The target is hydroxyquinol 1,2-dioxygenase from Acinetobacter, possibly just one domain of the enzyme. Its binding site consists mostly of strands, with neighbouring loops and a little helix.

Target sequence: MTAYTTKFGSLKDYEKGSIQIVQGEATNYAFSNVFEVAEHATAYDKIVVGLNQKYVIETVRAEGQSVWYTASHDEFVVVMDGEVRVDFLKLKSTVNVEIEGTQLAGELPDGTPMGYVVLKKGHQAILPAGSAYRFEANDPSVLLIQTIKGPLSLEKWSEICLK

The binder is an 83-residue helical minibinder.

Starting sequence: HITLSESLSDLEKEFEKLQEKAKKGEVSNAELIFFLFALMDFFRRLFISPDEDGLSDEEFNDLFDRAQDLMSDFVDLFSEVNR

Predicted starting complex, target first:
Amino acid sequence: MTAYTTKFGSLKDYEKGSIQIVQGEATNYAFSNVFEVAEHATAYDKIVVGLNQKYVIETVRAEGQSVWYTASHDEFVVVMDGEVRVDFLKLKSTVNVEIEGTQLAGELPDGTPMGYVVLKKGHQAILPAGSAYRFEANDPSVLLIQTIKGPLSLEKWSEICLK
Amino acid sequence: HITLSESLSDLEKEFEKLQEKAKKGEVSNAELIFFLFALMDFFRRLFISPDEDGLSDEEFNDLFDRAQDLMSDFVDLFSEVNR
């Protein structure tokens, strides 16, 4: 068990843009190089690097084709480095609302194609509730995804905050 | 309370402050992540609830183009700070 102390630069009661800074444990804030975290992670592992009362931001190394994901709420992605294709399906079935955050949509989600987008560094997309989406990257790329913390969110604070 | 136009203007001003702090080596990753949360929230409002502000198509496109420029500049700054 690794114990560490960090100096918080937290802004108490900061709620601009619906972000609320949570005063507390050092593990509640991102202090590491998100690119380095993504580089060292397994492709498509969703490593939490920031959070507020409502959302988390996860860093992801995109490389090759991901599985299909979905959520019962809107999610947001931005490309920090590289280039990624995102394919979309409009799901025929209601997404399970009892699961918060990103869910696996299965190998063959029951839905109709909604098209795709190609996102380059600095580009962003909404990942709409009720859709399934899949990433594909020919070269390693780094994504940040804003979502609600859920079963696919990996918290590795002791590993990322040691830097 | 705050319109989309006002919110984006505020974000643009906050980004200028981040750029100034970054020139001095004084910006933290926590500040960058918090700004990203705010900018992502702006995009969510713009795409999901634009009608609350009564935007014309031209106003929507202006806000979108400016927000995209801001995101691109922010990603560049984030990359520079974390190289």
């Amino acid at each position: 068990m690794t114990a560490y102390t960090t100096k918080f630069g937290s802004l108490k009661d900061y709620e601009k843009g619906s972000i609320q800074i949570v005063q507390g444990e050092a593990t509640n804030y991102a202090f590491s190089n998100v690119f380095e975290v993504a580089e060292h992670a397994t492709a498509y592992d969703k490593i939490v690097v920031g959070l507020n009362q409502k959302y988390v931001i996860e860093t992801v190394r995109a490389e090759g084709q991901s599985v299909w994901y979905t959520a019962s709420h809107d999610e947001f992605v931005v490309v920090m480095d590289g280039e990624v294709r995102v394919d979309f399906l409009k799901l025929k079935s209601t997404v399970n609302v009892e699961i918060e955050g990103t869910q696996l949509a299965g190998e063959l989600p029951d839905g109709t194609p909604m098209g795709y987008v190609v996102l380059k560094k600095g580009h962003q997309a909404i990942l709409p509730a009720g859709s399934a989406y899949r990433f594909e990257a020919n070269d390693p790329s780094v994504l940040l995804i804003q979502t609600i913390k859920g079963p696919l969110s990996l918290e590795k604070w002791s590993e990322i905050c040691l830097k | 309370h705050i319109t989309l136009s006002e919110s984006l203007s505020d974000l643009e001003k906050e980004f200028e402050k981040l750029q100034e702090k970054a020139k001095k080596g004084e910006v933290s990753n926590a500040e960058l992540i918090f700004f990203l949360f705010a900018l992502m929230d702006f995009f969510r409002r713009l795409f999901i609830s634009p009608d609350e502000d009564g935007l014309s198509d031209e106003e929507f496109n202006d806000l979108f183009d400016r927000a995209q420029d801001l995101m691109s500049d922010f990603v560049d700054l984030f990359s520079e700070v974390n190289r």

The site mixes nonpolar target residues, such as I57, F76, V78 and M80, with polar and charged ones, such as D74, K121, Q124 and Q146. The binder meets it with helices 2 and 3. Every structure and outcome here comes from computer prediction, not from measurement. Each variant makes replacements in the best binder so far, called the incumbent, and is compared with it.

What happens with R44I, in helix 2?

Prediction: The replacement is harmful. The binder's arginine lies against target Y55 and hydrogen-bonds to Q146. Isoleucine, shorter and nonpolar, only grazes target D74, I126 and Q146, and the binder shifts. The lost reach and hydrogen bond may explain the setback, so R44 stays.

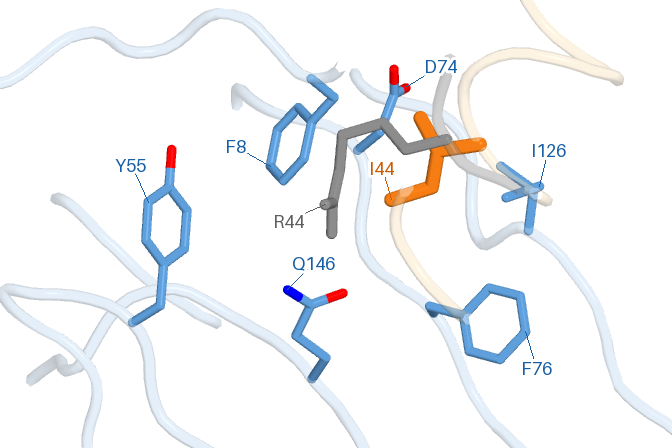
R44I near target Y55, D74, I126 and Q146, with the old side chain gray, the new one orange and target residues blue. The close-ups each come from a single predicted structure, whose polar contacts are dashed; only those that persist from model to model count as bonds in the text.

How does D10Q, in helix 1, fare?

Prediction: It is harmless, but no improvement. Neither side chain keeps contact with the target. The binder settles differently, bringing its I33 against target A30 and its S79 into a hydrogen bond with target K121, to no net benefit. The incumbent stands.

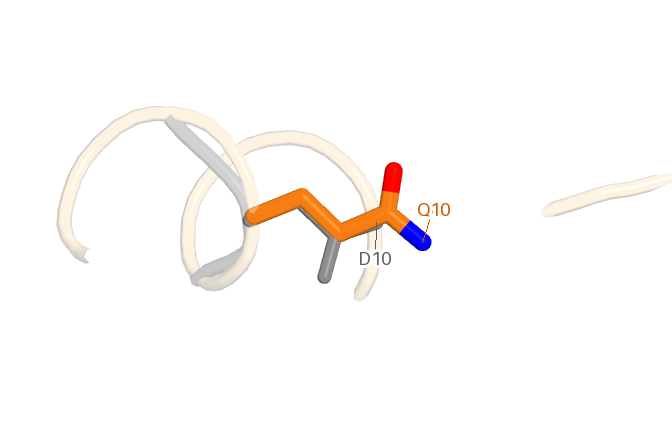
D10Q, with the old binder laid onto the new pose and no target residue close enough to draw.

What about F34V in helix 2 together with M71I in helix 3?

Prediction: The variant comes out level and is not kept. Binder F34 only brushes target I19, and valine has no lasting contact. Isoleucine at 71 covers target F76 and V78 as methionine does, and adds Q124, suggesting that this patch accepts another nonpolar shape.

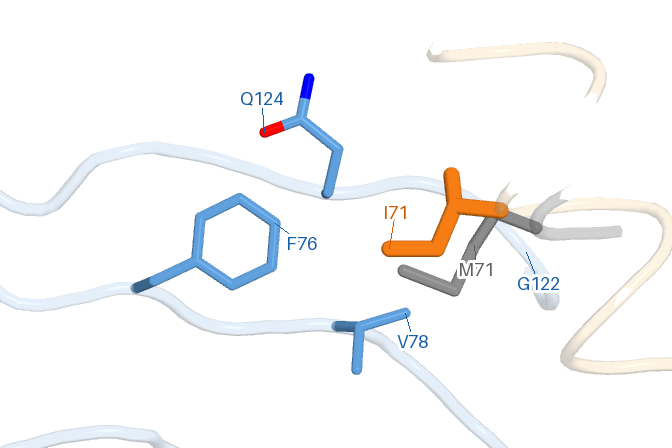
M71I beside target F76, V78, G122 and Q124.

Where does Q68M, in helix 3, leave the design?

Prediction: It falls behind. The binder's glutamine hydrogen-bonds to the backbone of target G122 and to Q124. Methionine is similar in length but lacks the amide. It hardly reaches Q124 and the binder moves, so this spot probably needs a polar partner. Q68 remains.

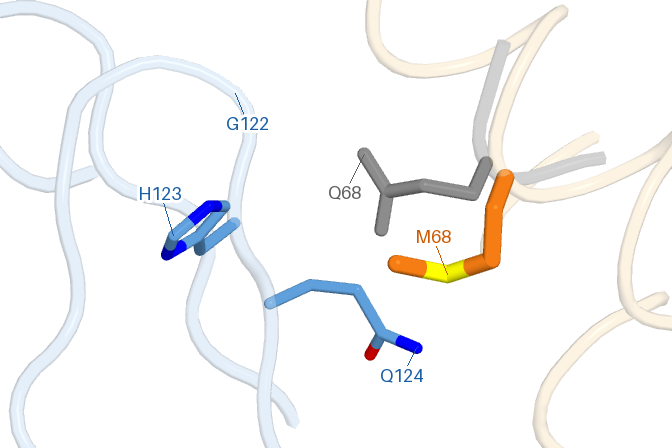
Q68M near target G122, H123 and Q124.

What follows from I48R and P50A, both in helix 2?

Prediction: The pair is helpful and becomes the incumbent. Isoleucine puts a nonpolar group against the target's negatively charged D74, whereas arginine forms a salt bridge with it. Position 50 stays off the target, though removing proline could steady the helix. Binder I33 and F34 also gain contact with target A30 and N28, respectively. The charge pairing is an appealing explanation, but neither replacement is tried alone.

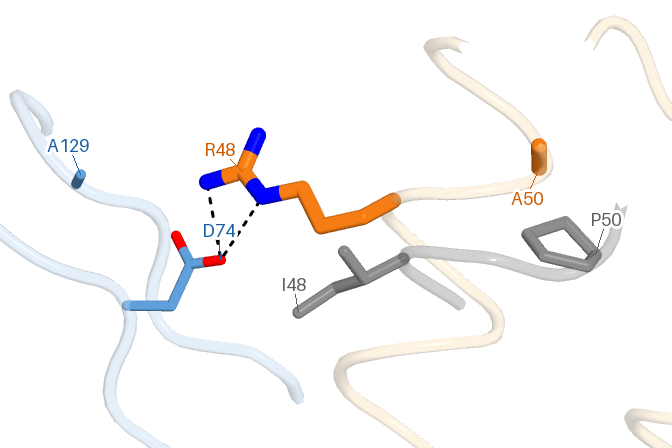
I48R and P50A, with target D74 and A129.

What does D41S do in helix 2?

Prediction: This variant comes out behind and is dropped. The aspartate only skims target Q146, and in the shifted complex the serine just grazes target Y4. Such faint contacts do not explain the loss.

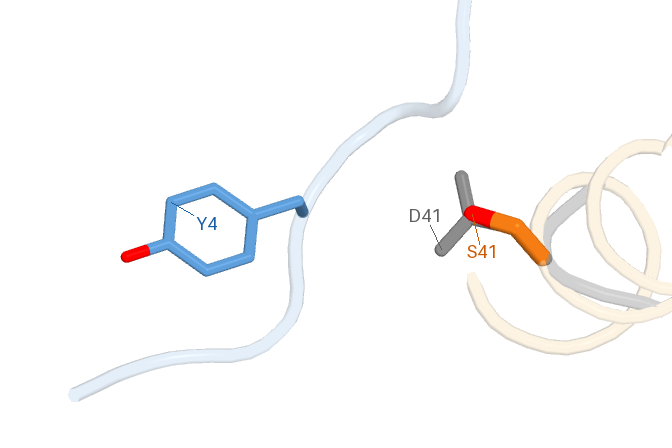
D41S near target Y4, with the old binder laid onto the new pose.

And N82E, at the end of helix 3?

Prediction: It is harmless and brings no gain. Glutamate keeps the asparagine's contact with target F35, lies against N33, and makes hydrogen bonds involving N33 and V34. However, the binder repositions and its N29 no longer rests on target S32. Gains and losses may cancel, and N82 stays.

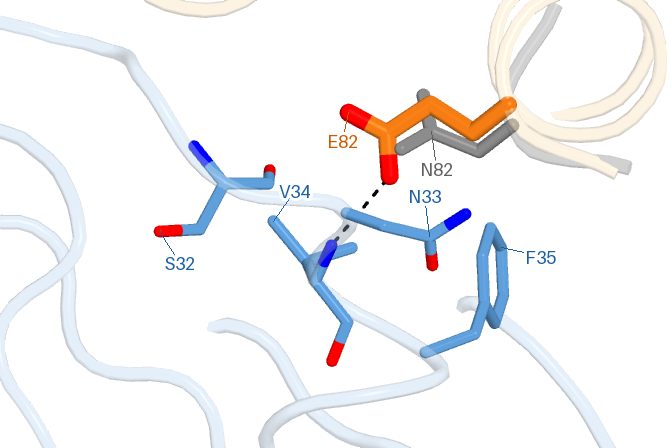
N82E beside target S32, N33, V34 and F35.

How do S49H in helix 2 and S79D in helix 3 compare with the incumbent?

Prediction: Together they come out ahead, and both are carried forward. Position 49 has no stable target contact with either residue. Serine at 79 only brushes target F35, M80 and K121, while aspartate sits against K121 and forms a salt bridge. Opposite charges plausibly help, although a contribution from H49 cannot be excluded.

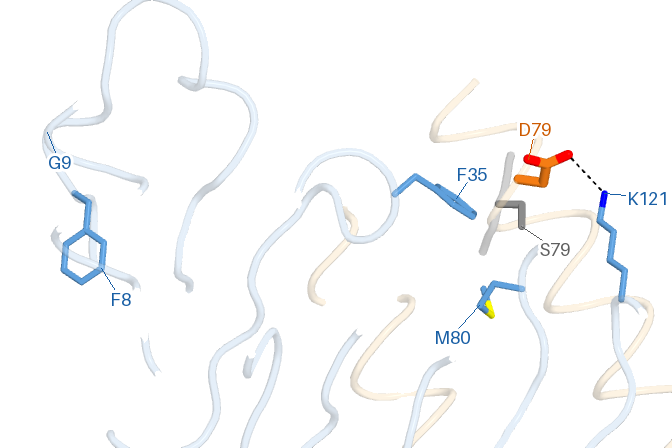
S79D near target F35, M80 and K121.

What comes of A30F in helix 2 with V75Y in helix 3?

Prediction: The combination is very harmful, and the binder can no longer be placed reliably on the target. In the incumbent, binder A30 skims target Q20 and A30, while V75 nestles against target M80, K121 and G122. Either aromatic ring might be too bulky, but without a dependable structure the cause stays uncertain. Both are discarded.

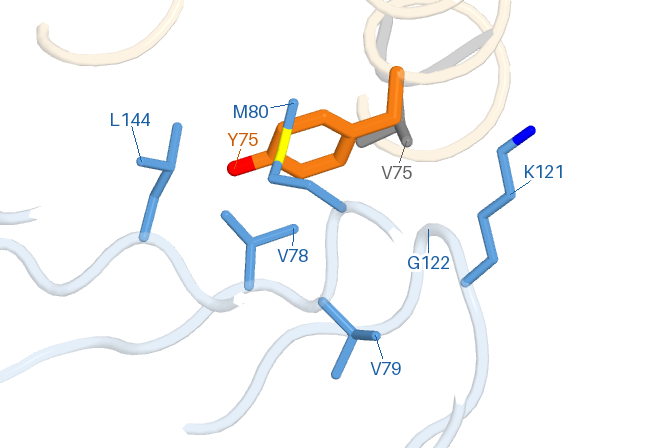
V75Y near target M80, K121 and G122, with the variant laid onto the earlier design's pose.

What is the effect of F64H, in helix 3?

Prediction: It is helpful, giving a new incumbent. Both rings make only glancing contact with target Q124, while binder Q68 gains contact with target H123. A more polar ring may suit this edge of the interface, though the contacts of position 64 itself do not explain the gain.

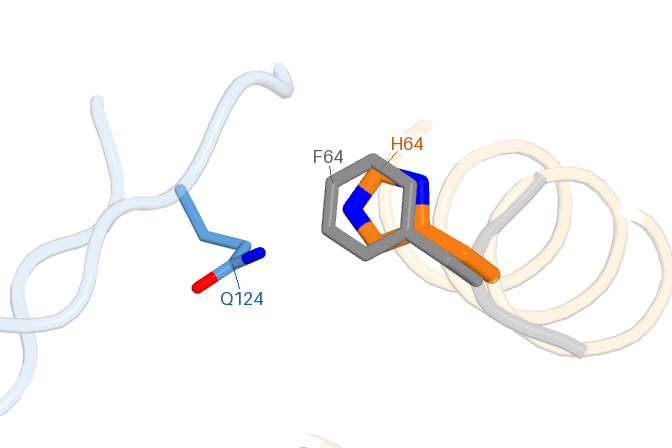
F64H near target Q124.

How does the binder respond to A22Y in helix 1 plus D41S in helix 2?

Prediction: The variant finishes behind and is set aside. Position 22 stays away from the target. Aspartate at 41 lightly touches target Y55 and Q146, and serine only Q146. Binder F47 loses target F76, and binder Q68 loses target H123. The result agrees with D41S alone, but the tyrosine's share is unknown.

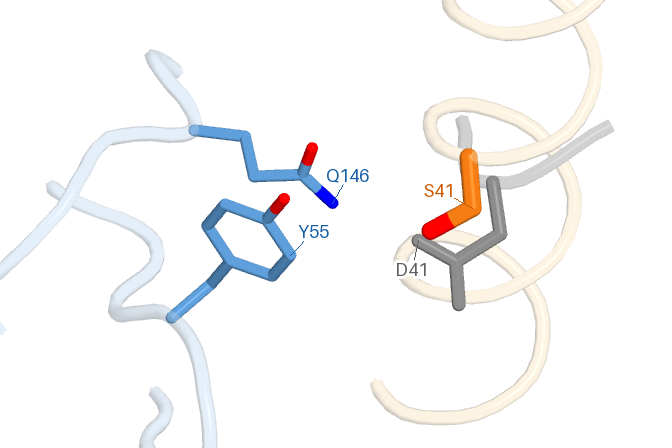
D41S near target Y55 and Q146.

What happens when helix 2 takes F37H?

Prediction: The replacement proves harmful. Phenylalanine lies against target G50, L51, N52, Y55, V56, I57 and Q146. Histidine keeps much of this contact, loses G50, and hydrogen-bonds to N52 and Q146. Binder D41 and R44 gain hydrogen bonds too, while M71 loses target Q124. The new bonds apparently cannot make up for losing a larger nonpolar ring in this pocket, so F37 stays.

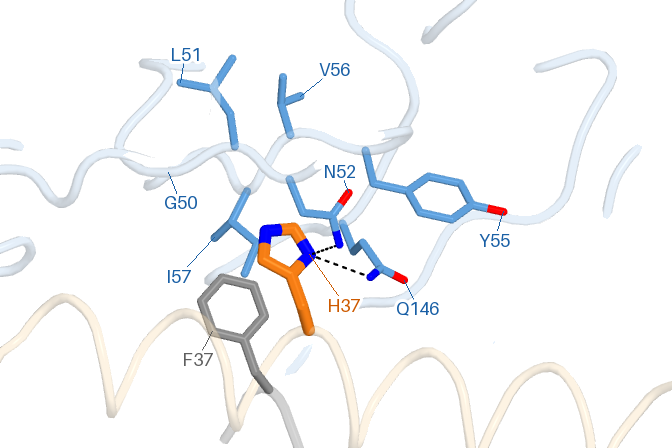
F37H among target G50, L51, N52, Y55, V56, I57 and Q146.

What about R44I in helix 2 combined with D79T in helix 3?

Prediction: The pair comes out about even, leaving the incumbent in place. Isoleucine keeps target F76 but gives up Y55 and the hydrogen bond to Q146, and threonine loses the salt bridge to target K121. Other contacts rearrange: binder M40 gains target I57, M71 trades target Q124 for F76, and Q68 hydrogen-bonds to target Q124, while Q68 and F47 each lose packing. This reshuffling may compensate. Since R44I alone hurts the starting design, its cost seems to depend on context.

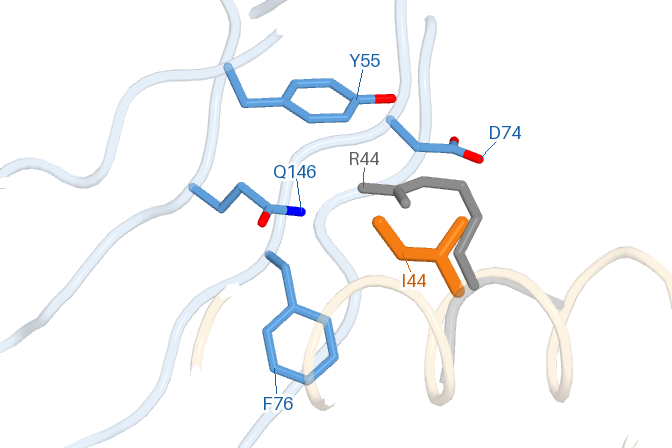
R44I near target Y55, D74, F76 and Q146.

How do F43Y and R48Y, both in helix 2, fare?

Prediction: They come out far behind and are not kept. Tyrosine at 43 hydrogen-bonds to target Q124 but loses the phenylalanine's contact with F76. Tyrosine at 48 exchanges the salt bridge to target D74 for packing and a neutral hydrogen bond. Binder F47 also leaves target F76, and Q68 loses target G122 and H123. Uncovering F76 and giving up the charge pair could both contribute.

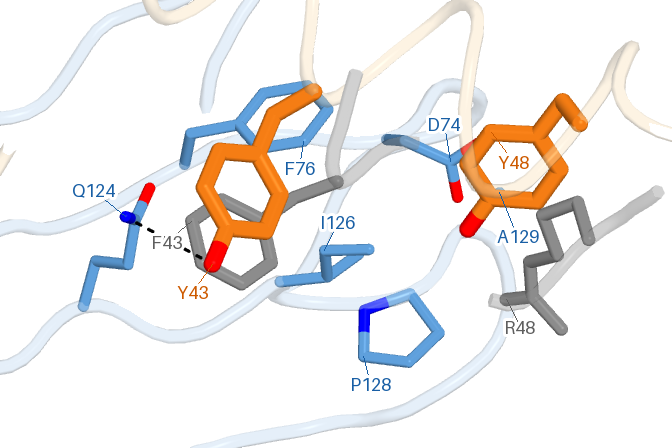
R48Y and F43Y, with target D74, F76, Q124 and I126.

What results from R44A in helix 2 with M71L in helix 3?

Prediction: This variant is strongly harmful and is dropped. Alanine retains target F76 but loses Y55 and the hydrogen bond to Q146, whereas leucine keeps methionine's contacts with target V78 and Q124. Binder N29, L36 and F47 also lose contacts, with target S32, L144 and F76 respectively. Truncating the arginine looks the likelier cause, but it is not tested separately.

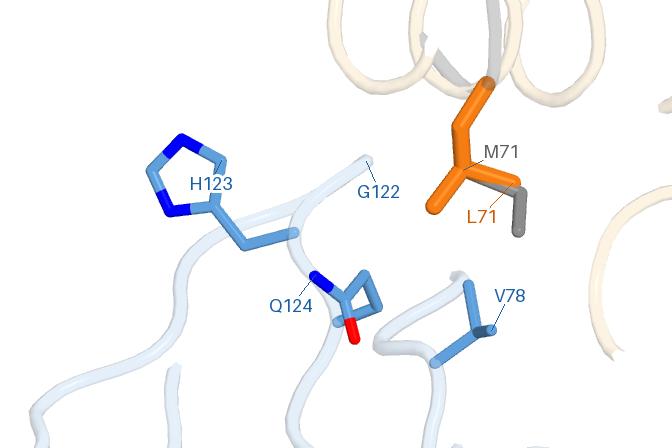
M71L near target V78, G122, H123 and Q124, with the old binder laid onto the new pose.

The best design overall carries I48R, S49H, P50A, F64H and S79D. It comes out far ahead of the start in the prediction, with a confidently modelled interface.

Final sequence: HITLSESLSDLEKEFEKLQEKAKKGEVSNAELIFFLFALMDFFRRLFRHADEDGLSDEEFNDLHDRAQDLMSDFVDLFDEVNR

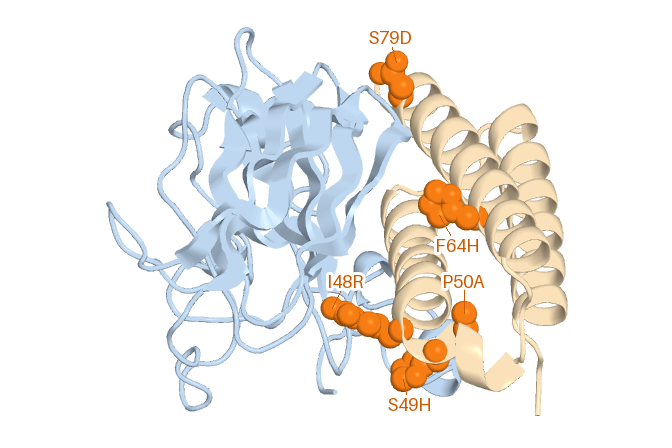
The whole final complex, with the target pale blue, the binder pale orange and side chains that differ from the start shown as orange spheres.

For this target, the predictions favor a nonpolar centre with well-matched polar partners around it. Binder F37 fills the pocket by target L51, Y55 and I57, where phenylalanine does better than histidine. Binder L36, M40, F43, F47 and M71 cover the patch around target I57, F76, V78 and I126, while V75 and F78 meet target M80.

Around that centre, the favored binder has an amide at 68 for the backbone of target G122, and arginine at 44 reaching target Y55 and Q146. It sets a positive charge at 48 against target D74 and a negative one at 79 against target K121, although neither is tested alone. Aspartate at 41 and histidine at 64 are preferred despite their faint contacts.

The predictions argue against serine at 41, methionine at 68, and the paired aromatic replacements at 30 and 75 or at 43 and 48. They also urge caution in shortening R44, and in trading nonpolar packing for extra hydrogen bonds.